Designing a minibinder against an SCP2 domain-containing protein

The binder covers a mostly helical surface of an SCP2 domain-containing protein from Chloroflexota, where a methionine-rich hydrophobic patch is bordered by lysine, arginine and other polar side chains.

Target sequence: MSIPFATPEWVAAFKDAINASAAYREAAKTWEGDFWFIVEPEAGQPDRERKLMYLDLWHGECREAFLAQDESERNPEFRIWAPAKNWRRVINREIDPIKALMTNQLRLKGNFAKIMRSVRAAQELVLCAASVPTQFD

Starting binder: QSEKEEMLEELEDMEENLQLLREIIEEVEEEMEEMAEEGEEGSEEYEELKYQMEYMMKIYREMKEDYEELKEEFMEKFQ

In silico complex, binder last:
């Protein structure tokens, strides 16, 4: 049974996968920072609503995660945004997450060096997302 | 022209990211040198910096190759 990407159910499954991952917990044990992970509409589909996934990542755990209705609900340290197509490639492990950031397939607002210093955590976070049976459209 | 502007923007973005990555690599190198001077080359912390360095260097080389290919393509199309 697959879960549609960037739905409330998907975000909840992602949170559970993060909190169940011993590998993520170890790789991210010193990480402190929260995120908007934003799915933008594809070019040519500007009427589609953006999906705003909030995740509070702290010391190897996800303390809070939800699909927000608008950006004023939280003011996280980091924003990462991209079309669904690019998120699919990262989650399906077709491109490394750091390489995706460096090649602007994922866009970032926030302290880039802090993320680059946490490469293992980023890799394990993607593996958590990849473990969610996901339907992309 | 729209295609030319898109390629120039991509090249500029890649140049910025290559520069940023080089600066981070230099910072990690300096930290590793300081730890080596203090006798910490065997520590878990040092090995993590080494992993980060090798990983970032690999990404840097791949991006540099991609950048040069795109730059050649741009020159062939618009020069």
């Amino acid at each position: 049974m697959s879960i549609p990407f960037a739905t409330p159910e998907w975000v909840a499954a992602f949170k559970d996968a993060i909190n169940a991952s011993a590998a993520y917990r170890e790789a991210a044990k010193t990480w402190e920072g929260d995120f908007w992970f934003i799915v933008e509409p594809e070019a040519g589909q500007p009427d589609r609503e953006r999906k705003l996934m909030y995740l509070d990542l702290w010391h190897g755990e996800c303390r809070e995660a939800f699909l927000a209705q608008d950006e004023s609900e939280r003011n996280p340290e980091f924003r990462i945004w991209a079309p669904a197509k690019n998120w699919r490639r990262v989650i399906n492990r077709e491109i490394d997450p750091i390489k995706a950031l460096m090649t602007n397939q994922l866009r970032l607002k926030g302290n880039f060096a802090k993320i680059m210093r946490s490469v293992r955590a980023a890799q394990e976070l993607v593996l958590c997302a990849a473990s969610v049976p996901t339907q992309f459209d | 022209q729209s295609e030319k502007e898109e390629m120039l923007e991509e090249l500029e973005d890649m140049e910025e990211n290559l520069q940023l990555l080089r600066e981070i690599i230099e910072e990690v190198e300096e930290e590793m040198e300081e730890m080596a001077e203090e006798g910490e080359e065997g520590s878990e912390e040092y090995e993590e910096l080494k992993y980060q360095m090798e990983y970032m260097m690999k990404i840097y080389r791949e991006m540099k190759e991609d950048y040069e290919e795109l730059k050649e393509e741009f020159m062939e199309k618009f020069q």

All structures and outcomes here come from computation, not from experiment.

The binder has 79 residues and meets the target with two helices. Residues numbered above 79 belong to the target, as do E26 and K29; all others named are the binder's. Each mutant is made from the baseline, the best design so far, and its replacements are kept only if it scores above that baseline.

The first mutant combines E44K and Q52E in helix 2. E44 sits near the like-charged target E26, while Q52 rests on R117 and hydrogen-bonds to its backbone. The mutant scores level with the baseline. K44 finds no lasting partner and E52 forms a salt bridge with R117, perhaps an even trade for the hydrogen bond.

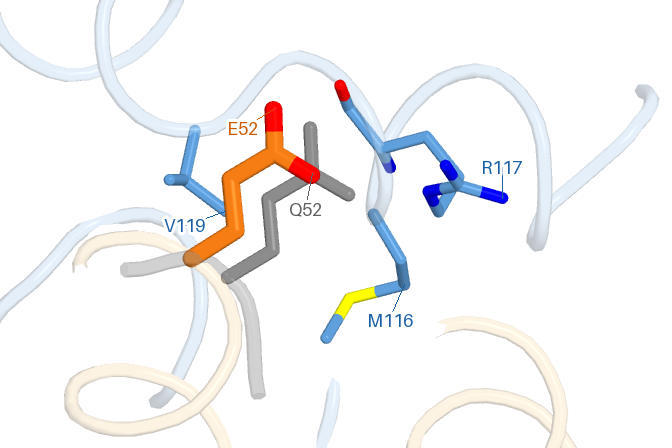
Q52E beside target M116, R117 and V119, with the old side chain gray, the new one orange and target residues blue. Each close-up shows one of several predicted models, with close polar atoms joined by dashes; the text follows the consensus of the predictions, so the two can differ.

E27K, E31V, E44V and E48D alter four glutamates. E27 grazes R117, E31 and E48 form salt bridges with R117 and R120 respectively, and E44 lies near target E26. The result falls far below the baseline. No reliable binding pose is predicted, so disrupted pairing with the arginines is only a possible cause.

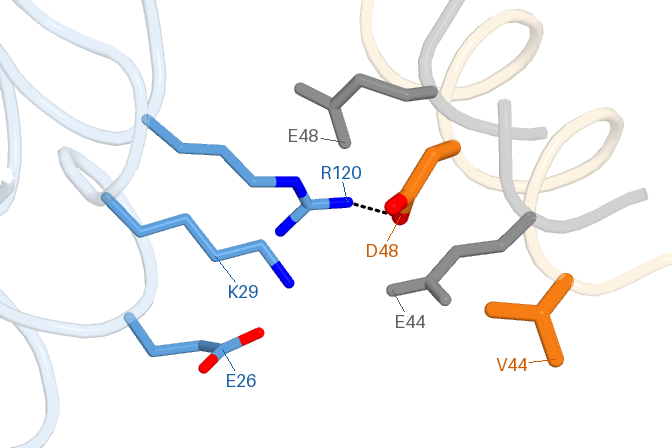
E48D and E44V near target E26, K29 and R120.

Next come Y55F and E62L. Y55 hydrogen-bonds to D96 and lies against I98 and V119, while E62 pairs with K99. This mutant scores below the baseline. F55 keeps the hydrophobic contacts but lacks the hydroxyl for D96, and L62 lets go of K99. Losing polar contacts with nothing in return probably explains the drop.

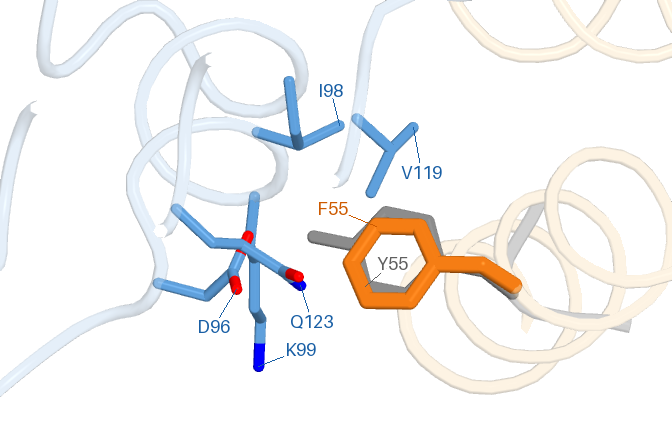
Y55F among target D96, I98 and V119.

E10Q changes a helix 1 residue with no stable contact, and Q52E replaces the glutamine on R117. The score is essentially unchanged. Q10 stays free and E52 pairs with R117, a gain possibly offset by losses elsewhere, including the salt bridge from D13 to R107.

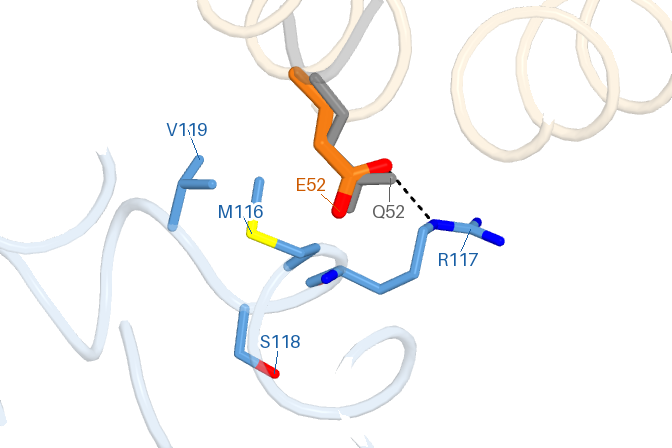
Q52E alongside target M116, R117, S118 and V119.

Q52E is then paired with M63T, replacing residues that touch R117 and M102 respectively. The mutant scores far above the baseline, and both replacements are carried forward. E52 pairs with R117, T63 still touches M102, and helix 1 gains contacts from M14 to T103, N17 to the L101 backbone and L18 to M102. Since earlier mutants with Q52E show no gain, the smaller T63 may be letting the helices settle closer, though it is never tested alone.

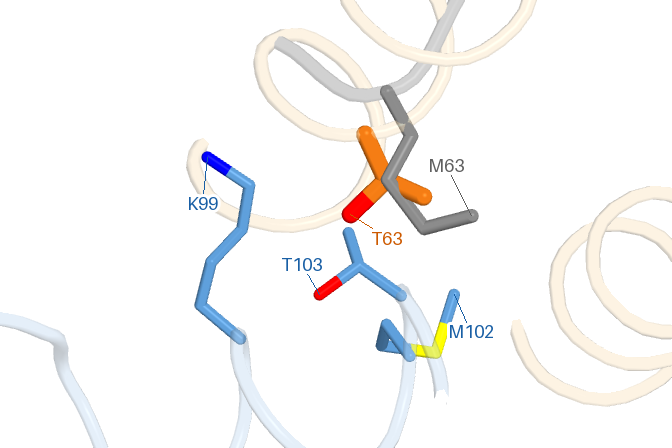
M63T facing target K99, M102 and T103.

L21I and E52L replace a leucine on M102 and the glutamate paired with R117. Together they score about even with the baseline. I21 reaches both M102 and M116, and L52 leans on R117. A new salt bridge from E27 to R117 may make up for the lost one.

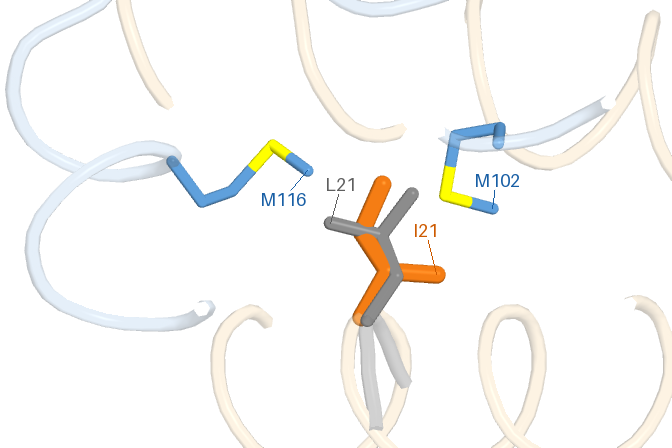
L21I next to target M102 and M116.

Y51E replaces a tyrosine that lies on R120 and hydrogen-bonds to Q123, and E62D shortens a partner of K99. The score hardly moves. E51 has no steady contact, D62 only brushes K99, and salt bridges to R117 and R120 disappear. The contacts do not explain why this costs so little.

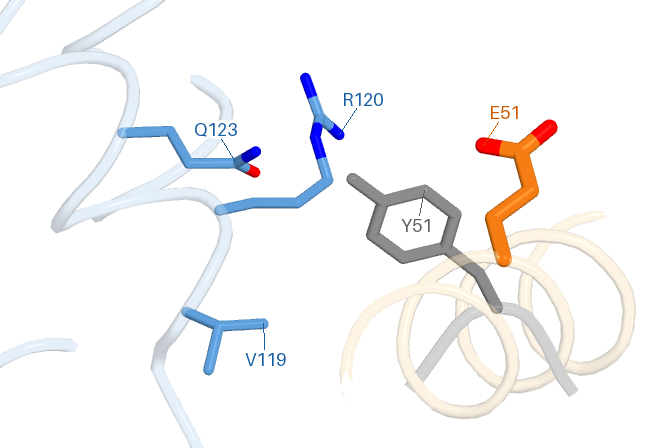
Y51E near target V119, R120 and Q123.

The next mutant carries E10Q, E44K, Y55L and M56Q. E10 skims T103 and N104, E44 has no partner, Y55 engages D96, I98 and V119, and M56 just reaches M116. It scores above the baseline, so all four replacements stay. Q10 hydrogen-bonds to N104 and the T103 backbone, K44 pairs with target E26, L55 rests on V119 and R120, and Q56 hydrogen-bonds to the M116 backbone. The added polar contacts plausibly help, but no single replacement can be credited.

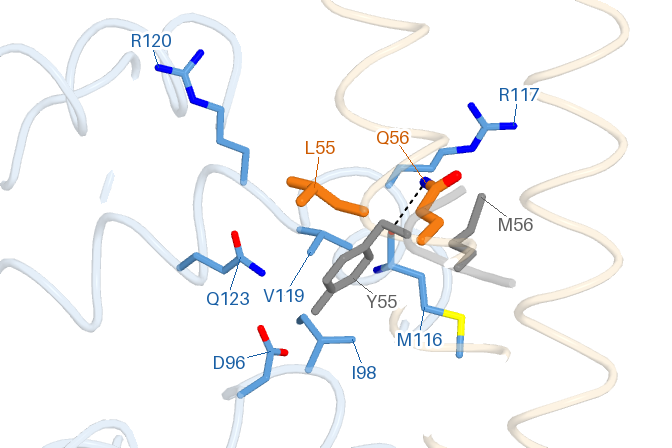
Y55L and M56Q among target D96, M116, V119 and R120.

E48R and E62Y follow. E48 now pairs with target K29 while sitting near target E26, and E62 pairs with K99. This mutant roughly matches the baseline. R48 makes no lasting contact and Y62 lies against K99, suggesting that packing along the lysine can stand in for charge pairing.

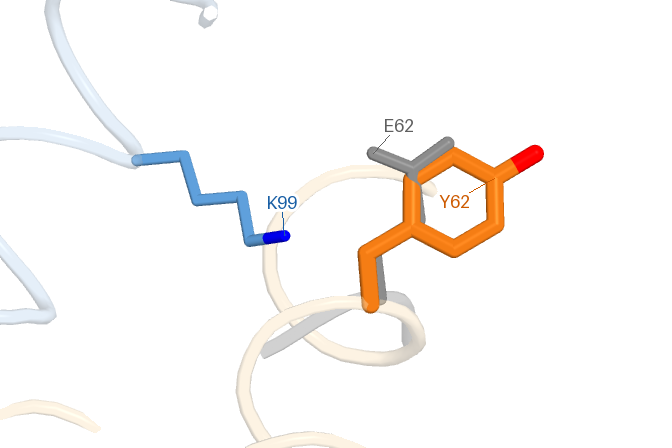
E62Y beside target K99.

Q10M, L21H, E52F and E62Q span both helices. Q10 bonds to T103 and N104, L21 covers M102 and M116, and E62 pairs with K99. In this baseline, E52 hydrogen-bonds to the backbone of S118, V119 and R120. The mutant lands far below the baseline, and its pose cannot be modelled with confidence. A polar histidine on the methionines and a phenyl ring unable to make those backbone bonds are both plausible causes.

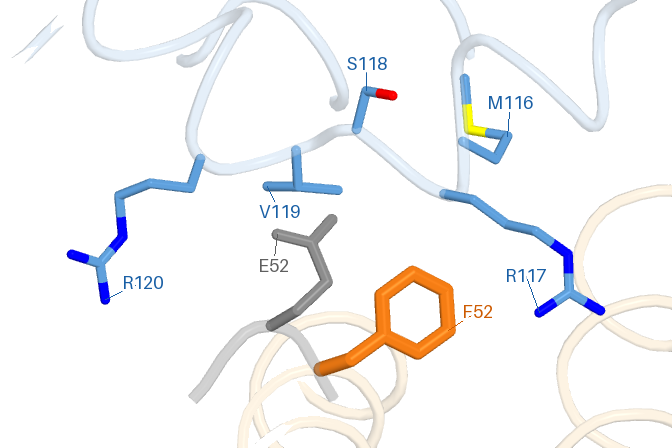
E52F by the target segment from M116 to R120.

Another mutant combines D13L, I24E, E31L and D66N. D13 bonds to N104, I24 sits on A113 and M116, E31 pairs with R117, and D66 with K99. Its score is far below the baseline. The binder shifts: L13 meets W81 and R107, E24 leaves M116 to pair with R117, L31 loses contact, and N66 bonds to the M102 backbone. Charge on the hydrophobic patch may drive the shift, though I24E is not tested separately.

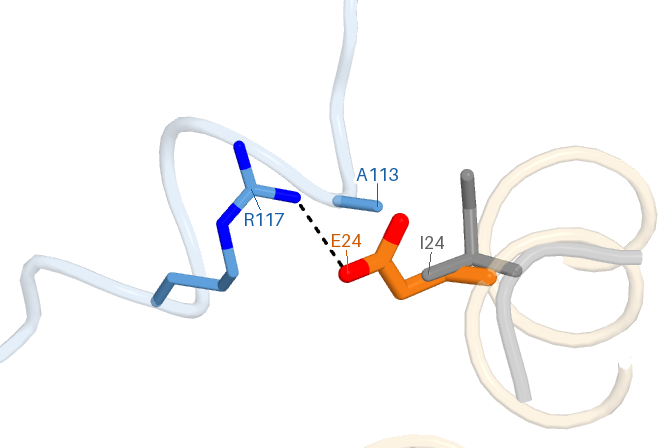
I24E near target A113 and R117, with the old binder laid onto the new pose.

L21V, K44E, Y51L and E52K change the residues touching, in turn, the two methionines, target E26, R120 and the backbone from S118 to R120. The combination scores far below the baseline. V21 keeps both methionines, but E44 and L51 have no stable partners, and K52 merely rests on R117. Lysine cannot accept hydrogen bonds from backbone amides and adds positive charge between arginines, which probably contributes.

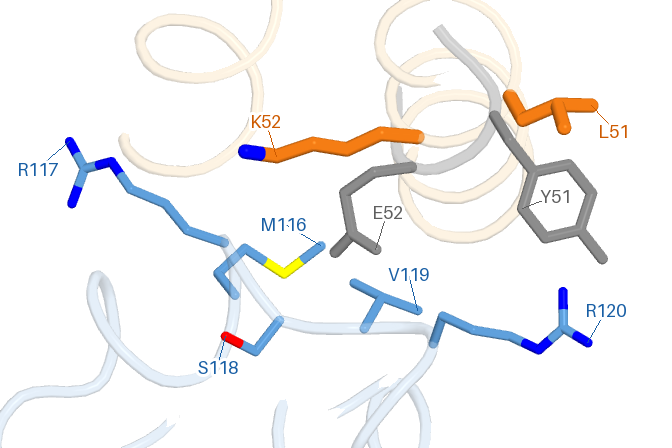
E52K and Y51L by target R117, S118, V119 and R120.

E27P and D66E replace partners of R117 and K99 respectively. The outcome is about level with the baseline. E66 keeps its salt bridge, while both P27 and E31 lose theirs to R117. Those pairings appear dispensable, and proline is tolerated here despite its tendency to disrupt helices.

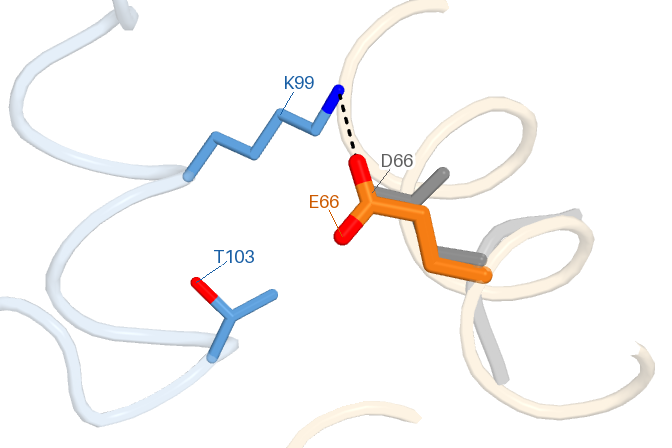
D66E close to target K99 and T103.

In helix 1, D13S replaces a residue bonded to N104, and L20M one lying on A113 and M116. The pair scores on a par with the baseline. S13 keeps the hydrogen bond and M20 keeps its neighbours while adding F112, so both seem to fill the old roles.

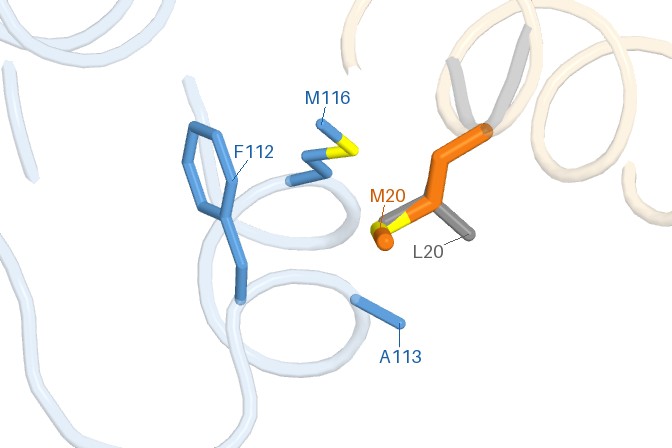
L20M against target F112, A113 and M116.

E48L and E62F replace the glutamates paired with target K29 and K99. There is no appreciable change in score. L48 grazes R120 and F62 lies along K99. As with tyrosine, the ring may compensate for the missing salt bridge.

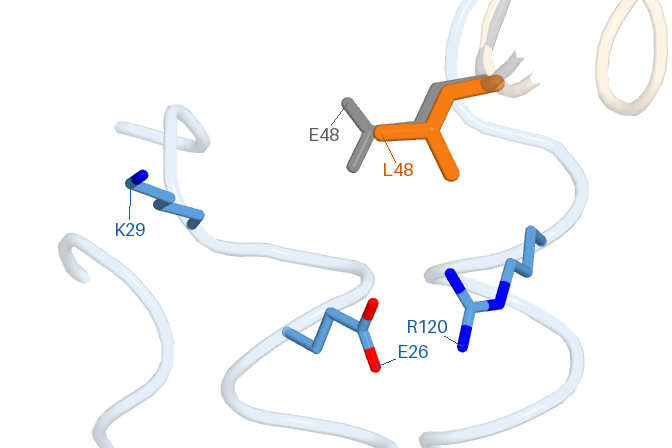
E48L near target E26, K29 and R120.

N17M replaces an asparagine that touches M102 and F112 and bonds to the M102 backbone, and V28E a valine at the fringe of R117. The mutant scores much like the baseline. M17 trades the hydrogen bond for contact with M116, and E28 takes over R117 from E31, exchanges that probably balance out.

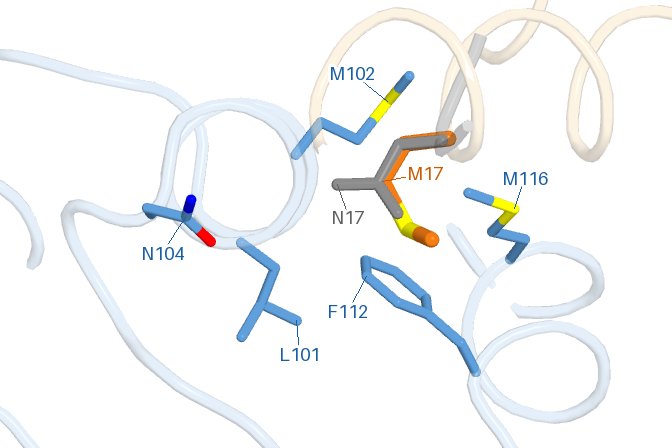
N17M among target M102, F112 and M116.

The best design overall carries E10Q, E44K, Q52E, Y55L, M56Q and M63T. It scores far above the start, and its interface is predicted with confidence.

Final binder: QSEKEEMLEQLEDMEENLQLLREIIEEVEEEMEEMAEEGEEGSKEYEELKYEMELQMKIYRETKEDYEELKEEFMEKFQ

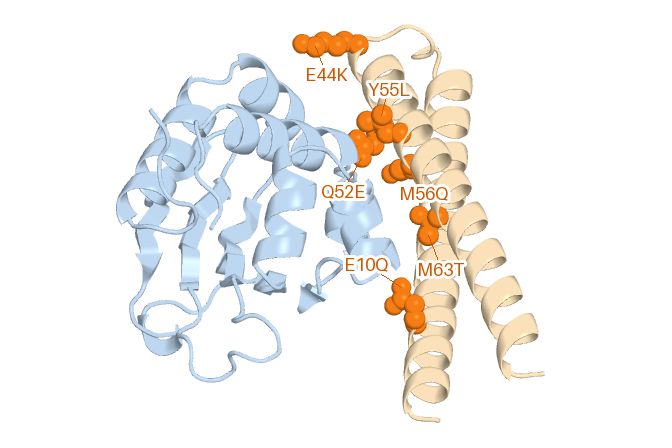
The final complex, with the target pale blue, the binder pale orange and side chains that differ from the start as orange spheres.

The predictions favor a hydrophobic face on helix 1, with L18, L20, L21 and I24 covering target M102, A113 and M116, backed by L55 and I59 around V119 and a small residue such as threonine at binder position 63. Around this core they favor polar side chains that reach the target's backbone: Q10 at T103, Q56 at M116 and E52 at S118 to R120, although leucine at 52 is tolerated in an earlier baseline.

Acidic residues suit the basic rim, but individual salt bridges are often expendable, and binder position 62 also accepts an aromatic ring. The changes to avoid, all inferred from combined replacements, are polar or charged residues at binder positions 21 and 24, lysine or phenylalanine at 52, and stripping several polar contacts without supplying new ones.